A binder for this site has to cover a small greasy patch of methionine and leucine while accommodating the lysines and glutamates around it. The patch invites hydrophobic packing, but its charged border needs either water or complementary partners. This mostly helical surface belongs to the damage-inducible protein DinB of Heyndrickxia ginsengihumi. All structures and binding outcomes described here are computed, not measured.

Target sequence: MNELAKQLVRYHIWANQQLISHLKTLPSELFHTKVESVFPTLAETFGHIISVDYVWLSRINKEKPSKIQKWTFQTVAEVEKALSELKMKYKLMFQKEDDITRMVSYKNTKGELFTQTLFELIQHIVNHGTYHRGNLAAMIRQLGYQGTSTDYITFLRIQNS

Starting minibinder: SRSFTEEEREALADLFKDYMDRAEARGIDEDKRVEEAIKRVEELSEEQKERLREKLRSAASSRSRRAEGISDEDVLLLMILYFDDLRNQ

Computed backbone of the complex, before any changes:
Amino acid sequence: MNELAKQLVRYHIWANQQLISHLKTLPSELFHTKVESVFPTLAETFGHIISVDYVWLSRINKEKPSKIQKWTFQTVAEVEKALSELKMKYKLMFQKEDDITRMVSYKNTKGELFTQTLFELIQHIVNHGTYHRGNLAAMIRQLGYQGTSTDYITFLRIQNS
Amino acid sequence: SRSFTEEEREALADLFKDYMDRAEARGIDEDKRVEEAIKRVEELSEEQKERLREKLRSAASSRSRRAEGISDEDVLLLMILYFDDLRNQ
Repeated sequence: MNELAKQLVRYHIWANQQLISHLKTLPSELFHTKVESVFPTLAETFGHIISVDYVWLSRINKEKPSKIQKWTFQTVAEVEKALSELKMKYKLMFQKEDDITRMVSYKNTKGELFTQTLFELIQHIVNHGTYHRGNLAAMIRQLGYQGTSTDYITFLRIQNS
Repeated sequence: SRSFTEEEREALADLFKDYMDRAEARGIDEDKRVEEAIKRVEELSEEQKERLREKLRSAASSRSRRAEGISDEDVLLLMILYFDDLRNQ
């Protein structure tokens, strides 16, 4: 059953939305302020989360890359628009998917062929997002601001209430 | 004219964002609406699909935040058509 995979994706989207909502309350210039981290700005860090989601969804859905997809973001509002699109892509994927154990084949950037189950790829997407959301949280604190909770257990408590 | 232009894609992204914000504010169950929309897209004739794309092109050229003549259902159907186009390129 796809219910656990759907829960992971709902968490992933919720966690991104928590950070978008929080960033909207902060001075807009912080989005591009340099911080010593994996990526030098909040914009590049969040952009990486979003870009990786698009890459994996294109592999899962057998889509060709579109040149009109945004891989760099000037504002938090642009990230929010991309997240709305991604939310729909995830919904469409689950509406058409009846077996999360089906194998998905893809090539990495070196052209090497790999195969994983759909569920494994969903786990990767969510884990990758969680890793970089941790970077965003640390960067926000280095910039002198409080963060917001993106803990998985916080999401589960809200979902059950 | 089967492919969405960059201008059409940007207009659709704005319209869909507005749609999602209103839906979330009202607490509407989007999964059921998406399921119904997928079925409706499968039943649309090519003429009906072209009329939807014409509404989008008109909205894109007007730069209106609220695209007159384009309903919330139209926006959802257009998003599905756009993603189908990405799959068939």

The binder meets the target with helices 1, 2 and 4. Each step edits the running best, initially the starting design, and edited positions always belong to the binder.

## Step 1: positions 30 and 84

The edits are E to V at position 30 in helix 2 and D to L at position 84 in helix 4. E30 grazes target K91, and D84 forms a salt bridge with target K96.

In this variant, the binder's predicted hold on the target is weaker, so neither edit stays. V30 makes no lasting contact, while L84 rests against target L92. The added packing may not repay the lost salt bridge, though either edit could be responsible.

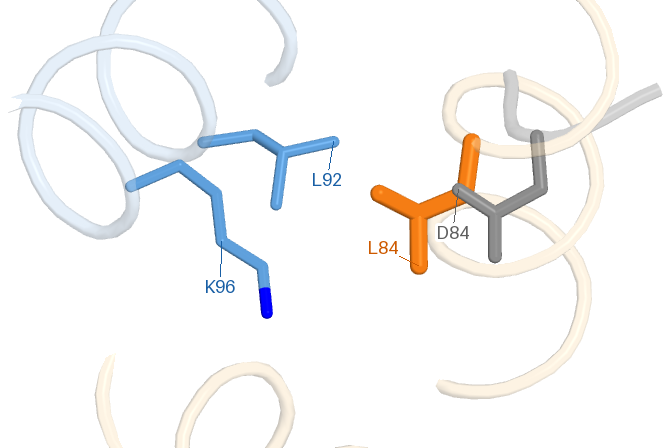
D to L at position 84 beside target L92 and K96, with the old side chain gray, the new one orange and target residues blue. Here and below, any dashes link polar atoms that lie close in one sampled model; some don't hold up in repeat predictions, and the text doesn't count them.

## Step 2: position 14

D to E at position 14 lengthens a helix 1 side chain that pairs with target K81.

The edit is predicted to be unfavorable and is dropped. E14 keeps the salt bridge and also packs against that lysine, so the contacts do not explain the loss.

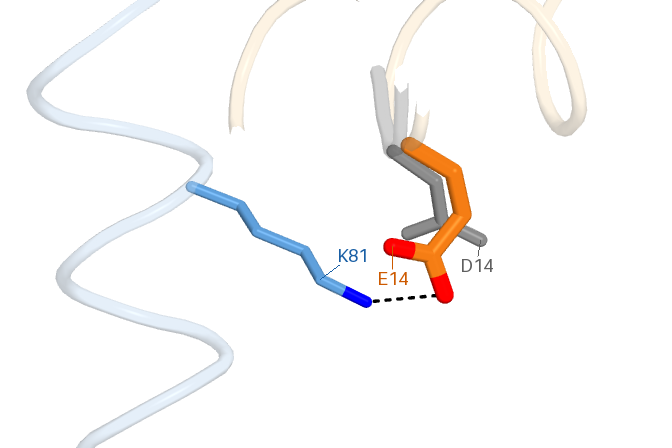
D to E at position 14, with target K81.

## Step 3: positions 17 and 83

K to D at position 17 in helix 1 accompanies F to L at position 83 in helix 4. K17 lies against target E80 and K81, pairing with the glutamate, while F83 covers target E85, M88, K89 and L92.

Predicted affinity falls sharply relative to the running best, and both edits are discarded. No reliable bound arrangement emerges. Shortening two interface side chains at once may remove too much support.

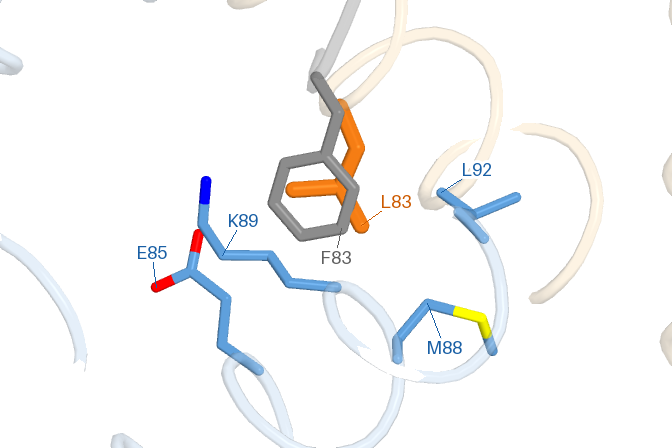
F to L at position 83, with target E85, M88, K89 and L92.

## Step 4: positions 10 and 34

This step combines E to Y at position 10 in helix 1 with V to L at position 34 in helix 2. E10 has no consistent partner, and V34 sits against target M88 and K91.

The pair is modelled as affinity-enhancing and gives the new running best. L34 keeps the valine's contacts and reaches target L92 and Q95, whereas Y10 only brushes target K70. Leucine's longer reach is a plausible cause, but it is not tested alone.

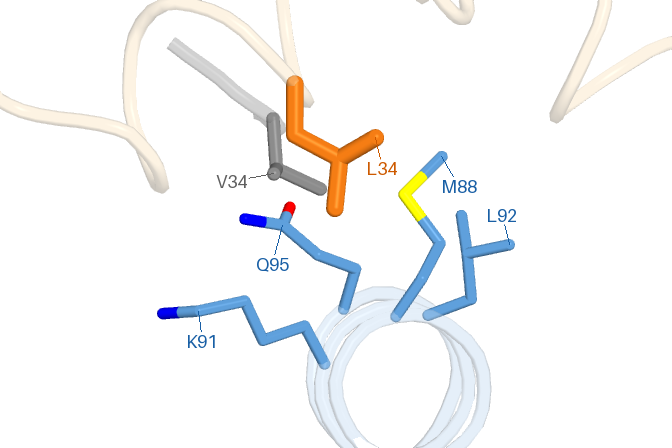
V to L at position 34, with target M88, K91, L92 and Q95.

## Step 5: positions 31 and 65

The edits are D to R at position 31 in helix 2 and R to E at position 65 in a loop. D31 has a salt bridge to target K91 and a backbone hydrogen bond to target Q95. R65 has no regular contact.

The binder's computed hold weakens, and the pair is dropped. R31 keeps the hydrogen bond but loses the bridge and approaches target K6, while E65 stays unengaged. Trading attraction for repulsion probably contributes.

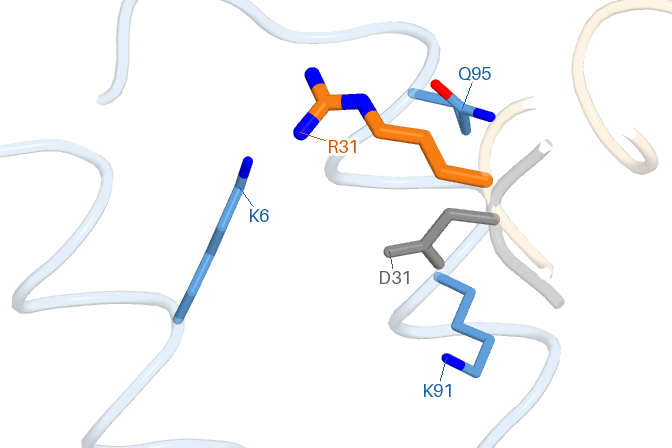
D to R at position 31, with target K6, K91 and Q95.

## Step 6: position 20

M to Q at position 20 puts an amide in helix 1, where methionine leans on target K87.

The edit has essentially no predicted effect, so M20 stays. Q20 packs against target S84 and hydrogen-bonds to it, apparently an even exchange for the old contact.

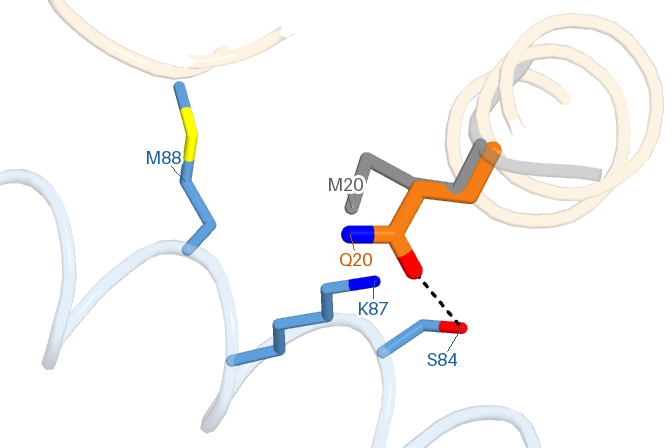
M to Q at position 20, with target S84, K87 and M88.

## Step 7: position 17

K to E at position 17 reverses the charge of a side chain resting on target E80.

Predicted affinity stays about level, and the edit is not kept. The binder shifts, with E17 hydrogen-bonding to target S84 and pairing with target K87. Binder R9 gains a salt bridge to target E85, while binder F16, M20 and L34 lose some packing. These gains and losses seem to cancel.

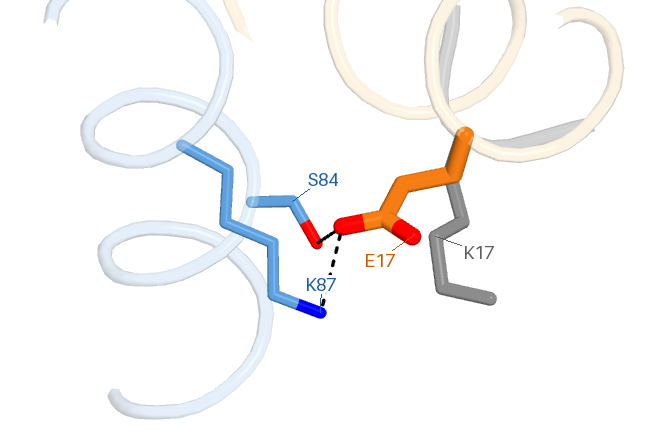
K to E at position 17, with target S84 and K87 and the old binder laid onto the new pose.

## Step 8: positions 31 and 82

D to S at position 31 comes with Y to I at position 82 in helix 4. D31 bonds to target K91 and Q95, and Y82 skims target E85.

The pair is modelled as strongly affinity-reducing and is discarded. The binder cannot be placed with confidence. Loss of the aspartate's salt bridge would fit step 5, although the tyrosine may also matter.

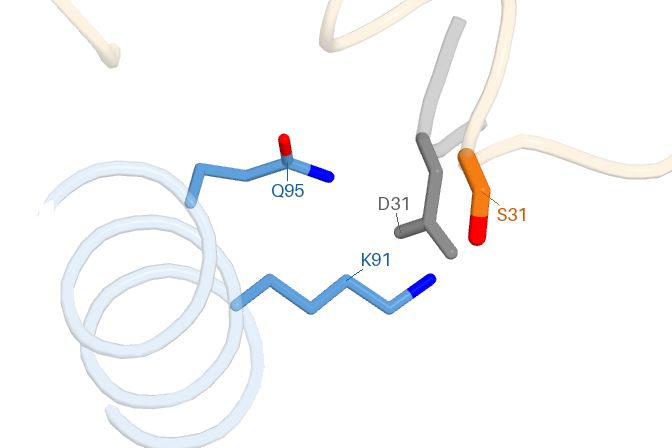
D to S at position 31, with target K91 and Q95.

## Step 9: positions 14 and 17

D to E at position 14 and K to R at position 17 both preserve charge. D14 pairs with target K81, and K17 contacts target E80.

The binder's predicted hold is far weaker, and neither edit stays. There is no dependable pose to inspect. E14 alone costs less in step 2, on the starting design, which suggests that arginine adds to the harm.

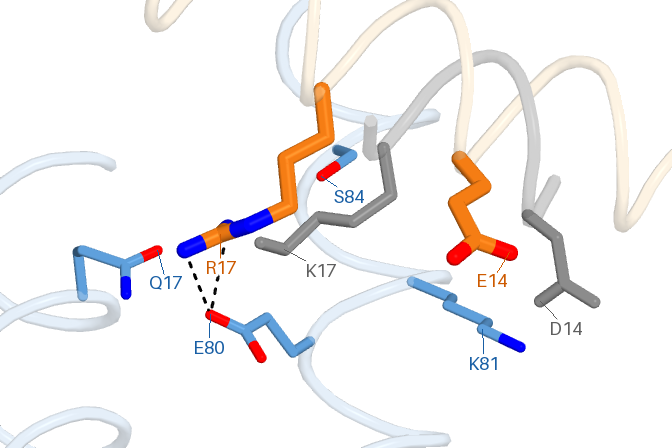
K to R at position 17 and D to E at position 14, with target Q17, E80, K81 and S84.

## Step 10: position 17

K to I at position 17 replaces the lysine lying against target E80 with a branched hydrocarbon.

The prediction is highly unfavorable, so K17 remains. The bound geometry is uncertain. Since lysine and glutamate are both tolerated, this position may need a flexible side chain with a polar tip beside the target's charges.

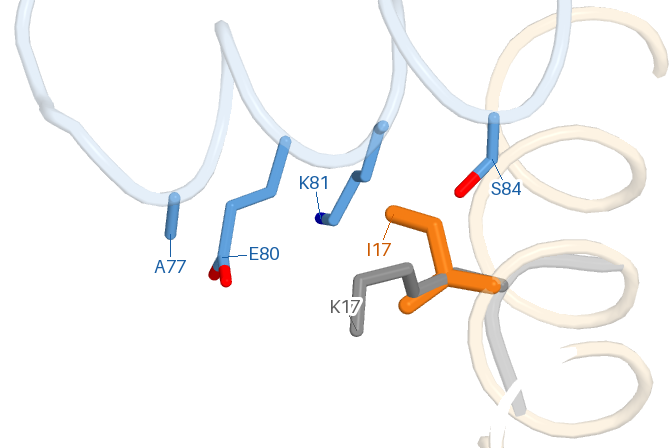
K to I at position 17, laid onto the earlier design's pose, with target A77, E80, K81 and S84.

## Step 11: position 34

L to K at position 34 introduces a charge where leucine touches target M88, K91, L92 and Q95.

Computed affinity falls steeply, and the edit is rejected. No convincing complex forms in the model. Lysine would probably have to shed water against the hydrophobic patch while sitting near the positive target K91.

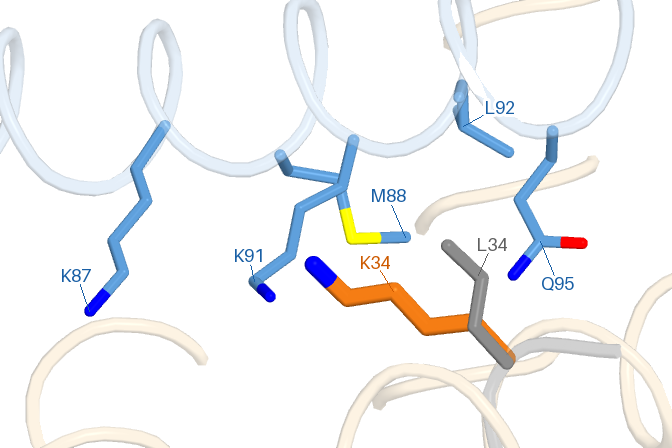
L to K at position 34, laid onto the earlier design's pose, with target K87, M88, K91, L92 and Q95.

## Step 12: positions 38 and 76

The edits are I to V at position 38 in helix 2 and L to M at position 76 in helix 4. I38 packs against target L92 and Q95, and L76 only just reaches target M88.

This is a predicted affinity-enhancing change, and both edits join the running best. V38 largely withdraws from its partners, M76 settles onto target M88, and binder F16 gains contact with target E85. Methionine's flexible reach may help, as may the room left by valine.

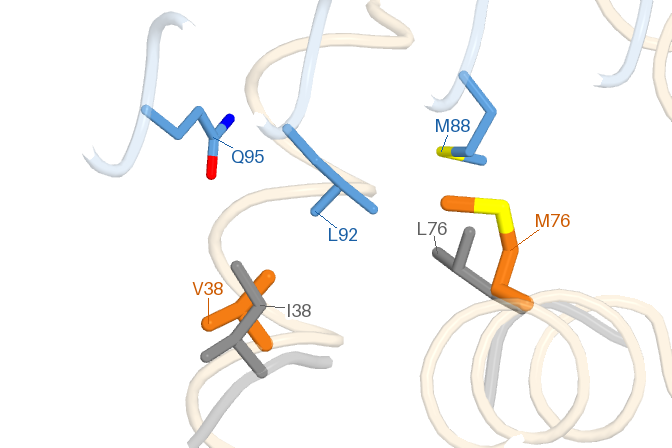
I to V at position 38 and L to M at position 76, with target M88, L92 and Q95.

## Step 13: positions 34 and 82

L to V at position 34 is paired with Y to F at position 82. L34 spans target M88, K91, L92 and Q95, while Y82 grazes target I68 and E85.

The binder's modelled hold is about unchanged, and the running best stands. V34 loses target Q95 and F82 remains peripheral, but binder E30 and I80 gain packing, which may compensate. Leucine thus appears dispensable in this setting.

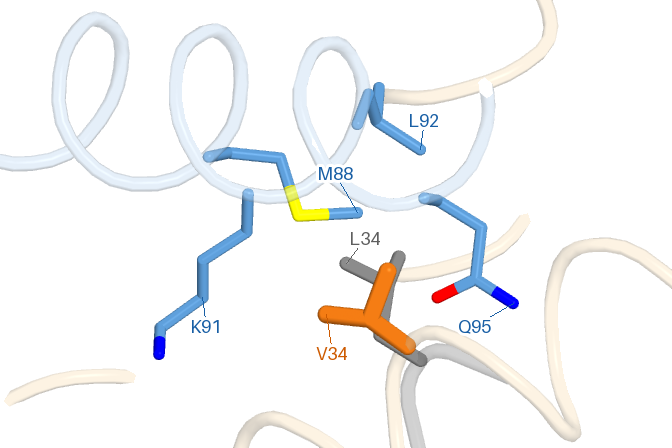
L to V at position 34, with target M88, K91, L92 and Q95.

## Step 14: positions 34 and 86

L to Y at position 34 comes with L to E at position 86 in helix 4. L34 lies on the hydrophobic patch. L86 rests against target E63 and shares a backbone hydrogen bond with target K64.

The combination is predicted to be very unfavorable and is dropped. It yields no trustworthy pose. Tyrosine may crowd the patch, glutamate may repel target E63, or both.

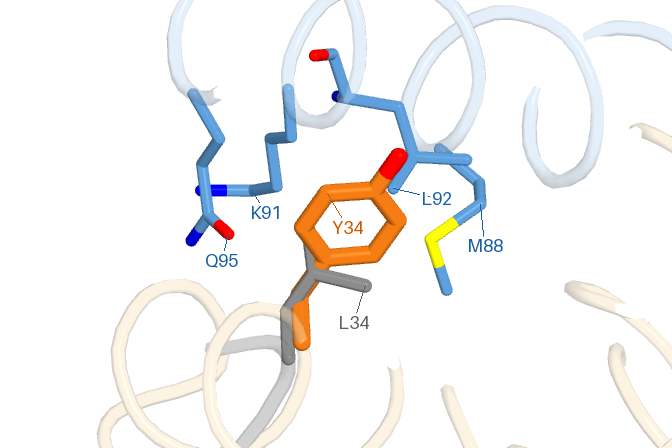
L to Y at position 34, laid onto the earlier design's pose, with target M88, K91, L92 and Q95.

## Step 15: position 13

A to L at position 13 enlarges a helix 1 residue that scarcely meets target K81.

Predicted affinity rises, and L13 enters the running best. It packs against target E85, and binder M79 now reaches target M88. Leucine probably fills space that alanine leaves open, outweighing contacts lost by binder F16, D31 and L34. Even a charged target residue offers carbon atoms to pack against.

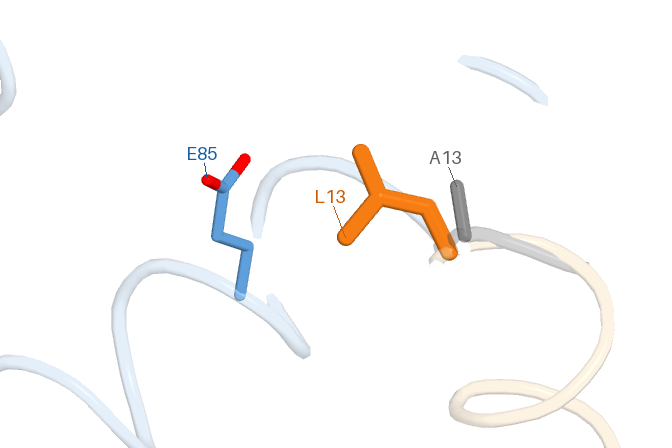
A to L at position 13, with target E85.

## Step 16: position 86

L to G at position 86 removes the side chain touching target E63, at a residue whose backbone bonds to target K64.

The edit is computed to be strongly affinity-reducing and is discarded. The backbone bond survives and new hydrogen bonds appear nearby, but the packing is gone. That loss, perhaps with glycine loosening the helix end, probably outweighs them.

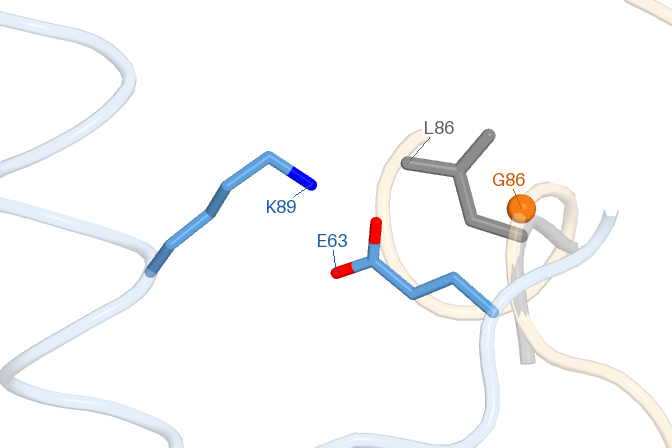
L to G at position 86, with target E63 and K89.

## Step 17: positions 10 and 20

Y to E at position 10 restores the starting residue, alongside M to Q at position 20. Y10 has no stable contact, and M20 leans on target K87.

The binder's predicted hold is stronger, and both edits are carried forward. E10 forms a salt bridge with target K81, which binder L13 now also touches, and Q20 hydrogen-bonds to target S84. Q20 alone is neutral in step 6, hinting that the bridge helps, but the surrounding design has since changed.

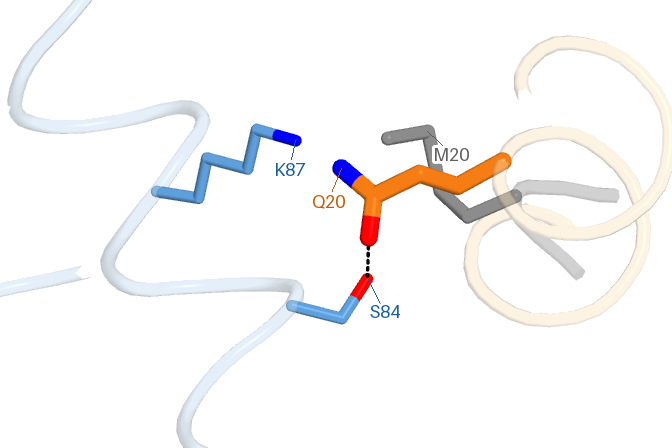
M to Q at position 20, with target S84 and K87.

## Step 18: positions 38 and 83

The edits are V to A at position 38 and F to L at position 83. V38 brushes target L92, while F83 covers target E85, M88, K89 and L92.

The pair is unfavorable in the prediction and is not kept. A38 only grazes target Q95, and L83 loses target E85 while keeping the other partners. The broad aromatic ring probably covers this surface better, consistent with step 3, though neither step isolates it.

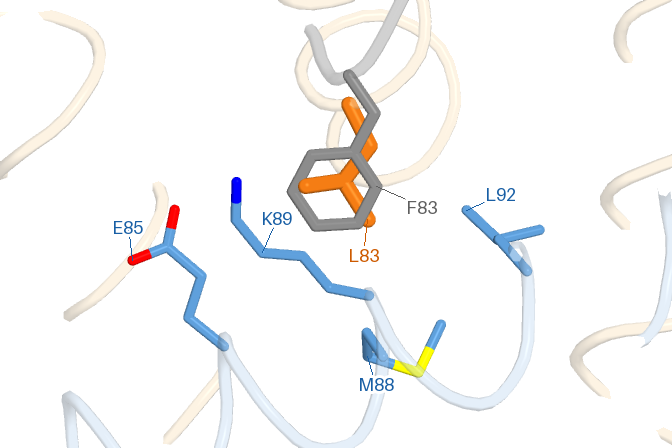
F to L at position 83, with target E85, M88, K89 and L92.

## What this target wants

The overall best comes from step 17 and is predicted to bind far better than the start, with a confidently modelled interface. It differs from the start by L13, Q20, L34, V38 and M76.

Final sequence: SRSFTEEEREALLDLFKDYQDRAEARGIDEDKRLEEAVKRVEELSEEQKERLREKLRSAASSRSRRAEGISDEDVMLLMILYFDDLRNQ

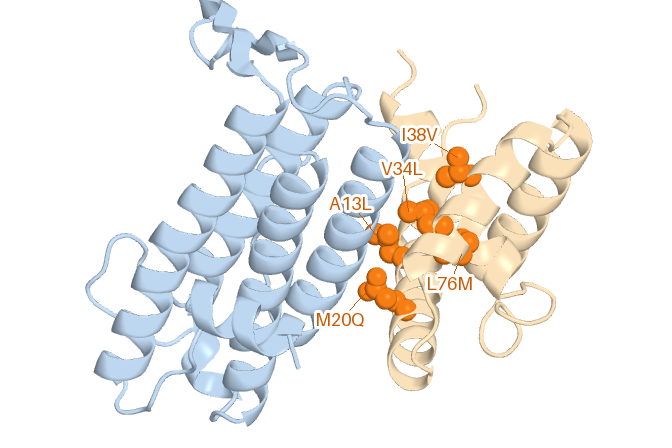
The final complex, with the target pale blue, the binder pale orange and side chains that differ from the start as orange spheres.

The predictions favor hydrophobic cover over target M88 and L92, supplied by binder F16, M76, M79, an aromatic F83 and an aliphatic residue at position 34. On the flanks, they favor leucine at positions 13 and 86, against target E85 and E63 respectively.

Around that core, they favor matched polar partners. Binder E10 and D14 meet target K81, while binder E24, D31 and D84 meet target K87, K91 and K96 in turn. Binder R9 pairs with target E85, and binder Q20 hydrogen-bonds to target S84. Position 17 accepts lysine or, with a shifted pose, glutamate.

Single edits predict a cost for glutamate at position 14, isoleucine at 17, lysine at 34 and glycine at 86. Paired edits argue, less certainly, against removing the acids at positions 31 and 84 or shrinking F83.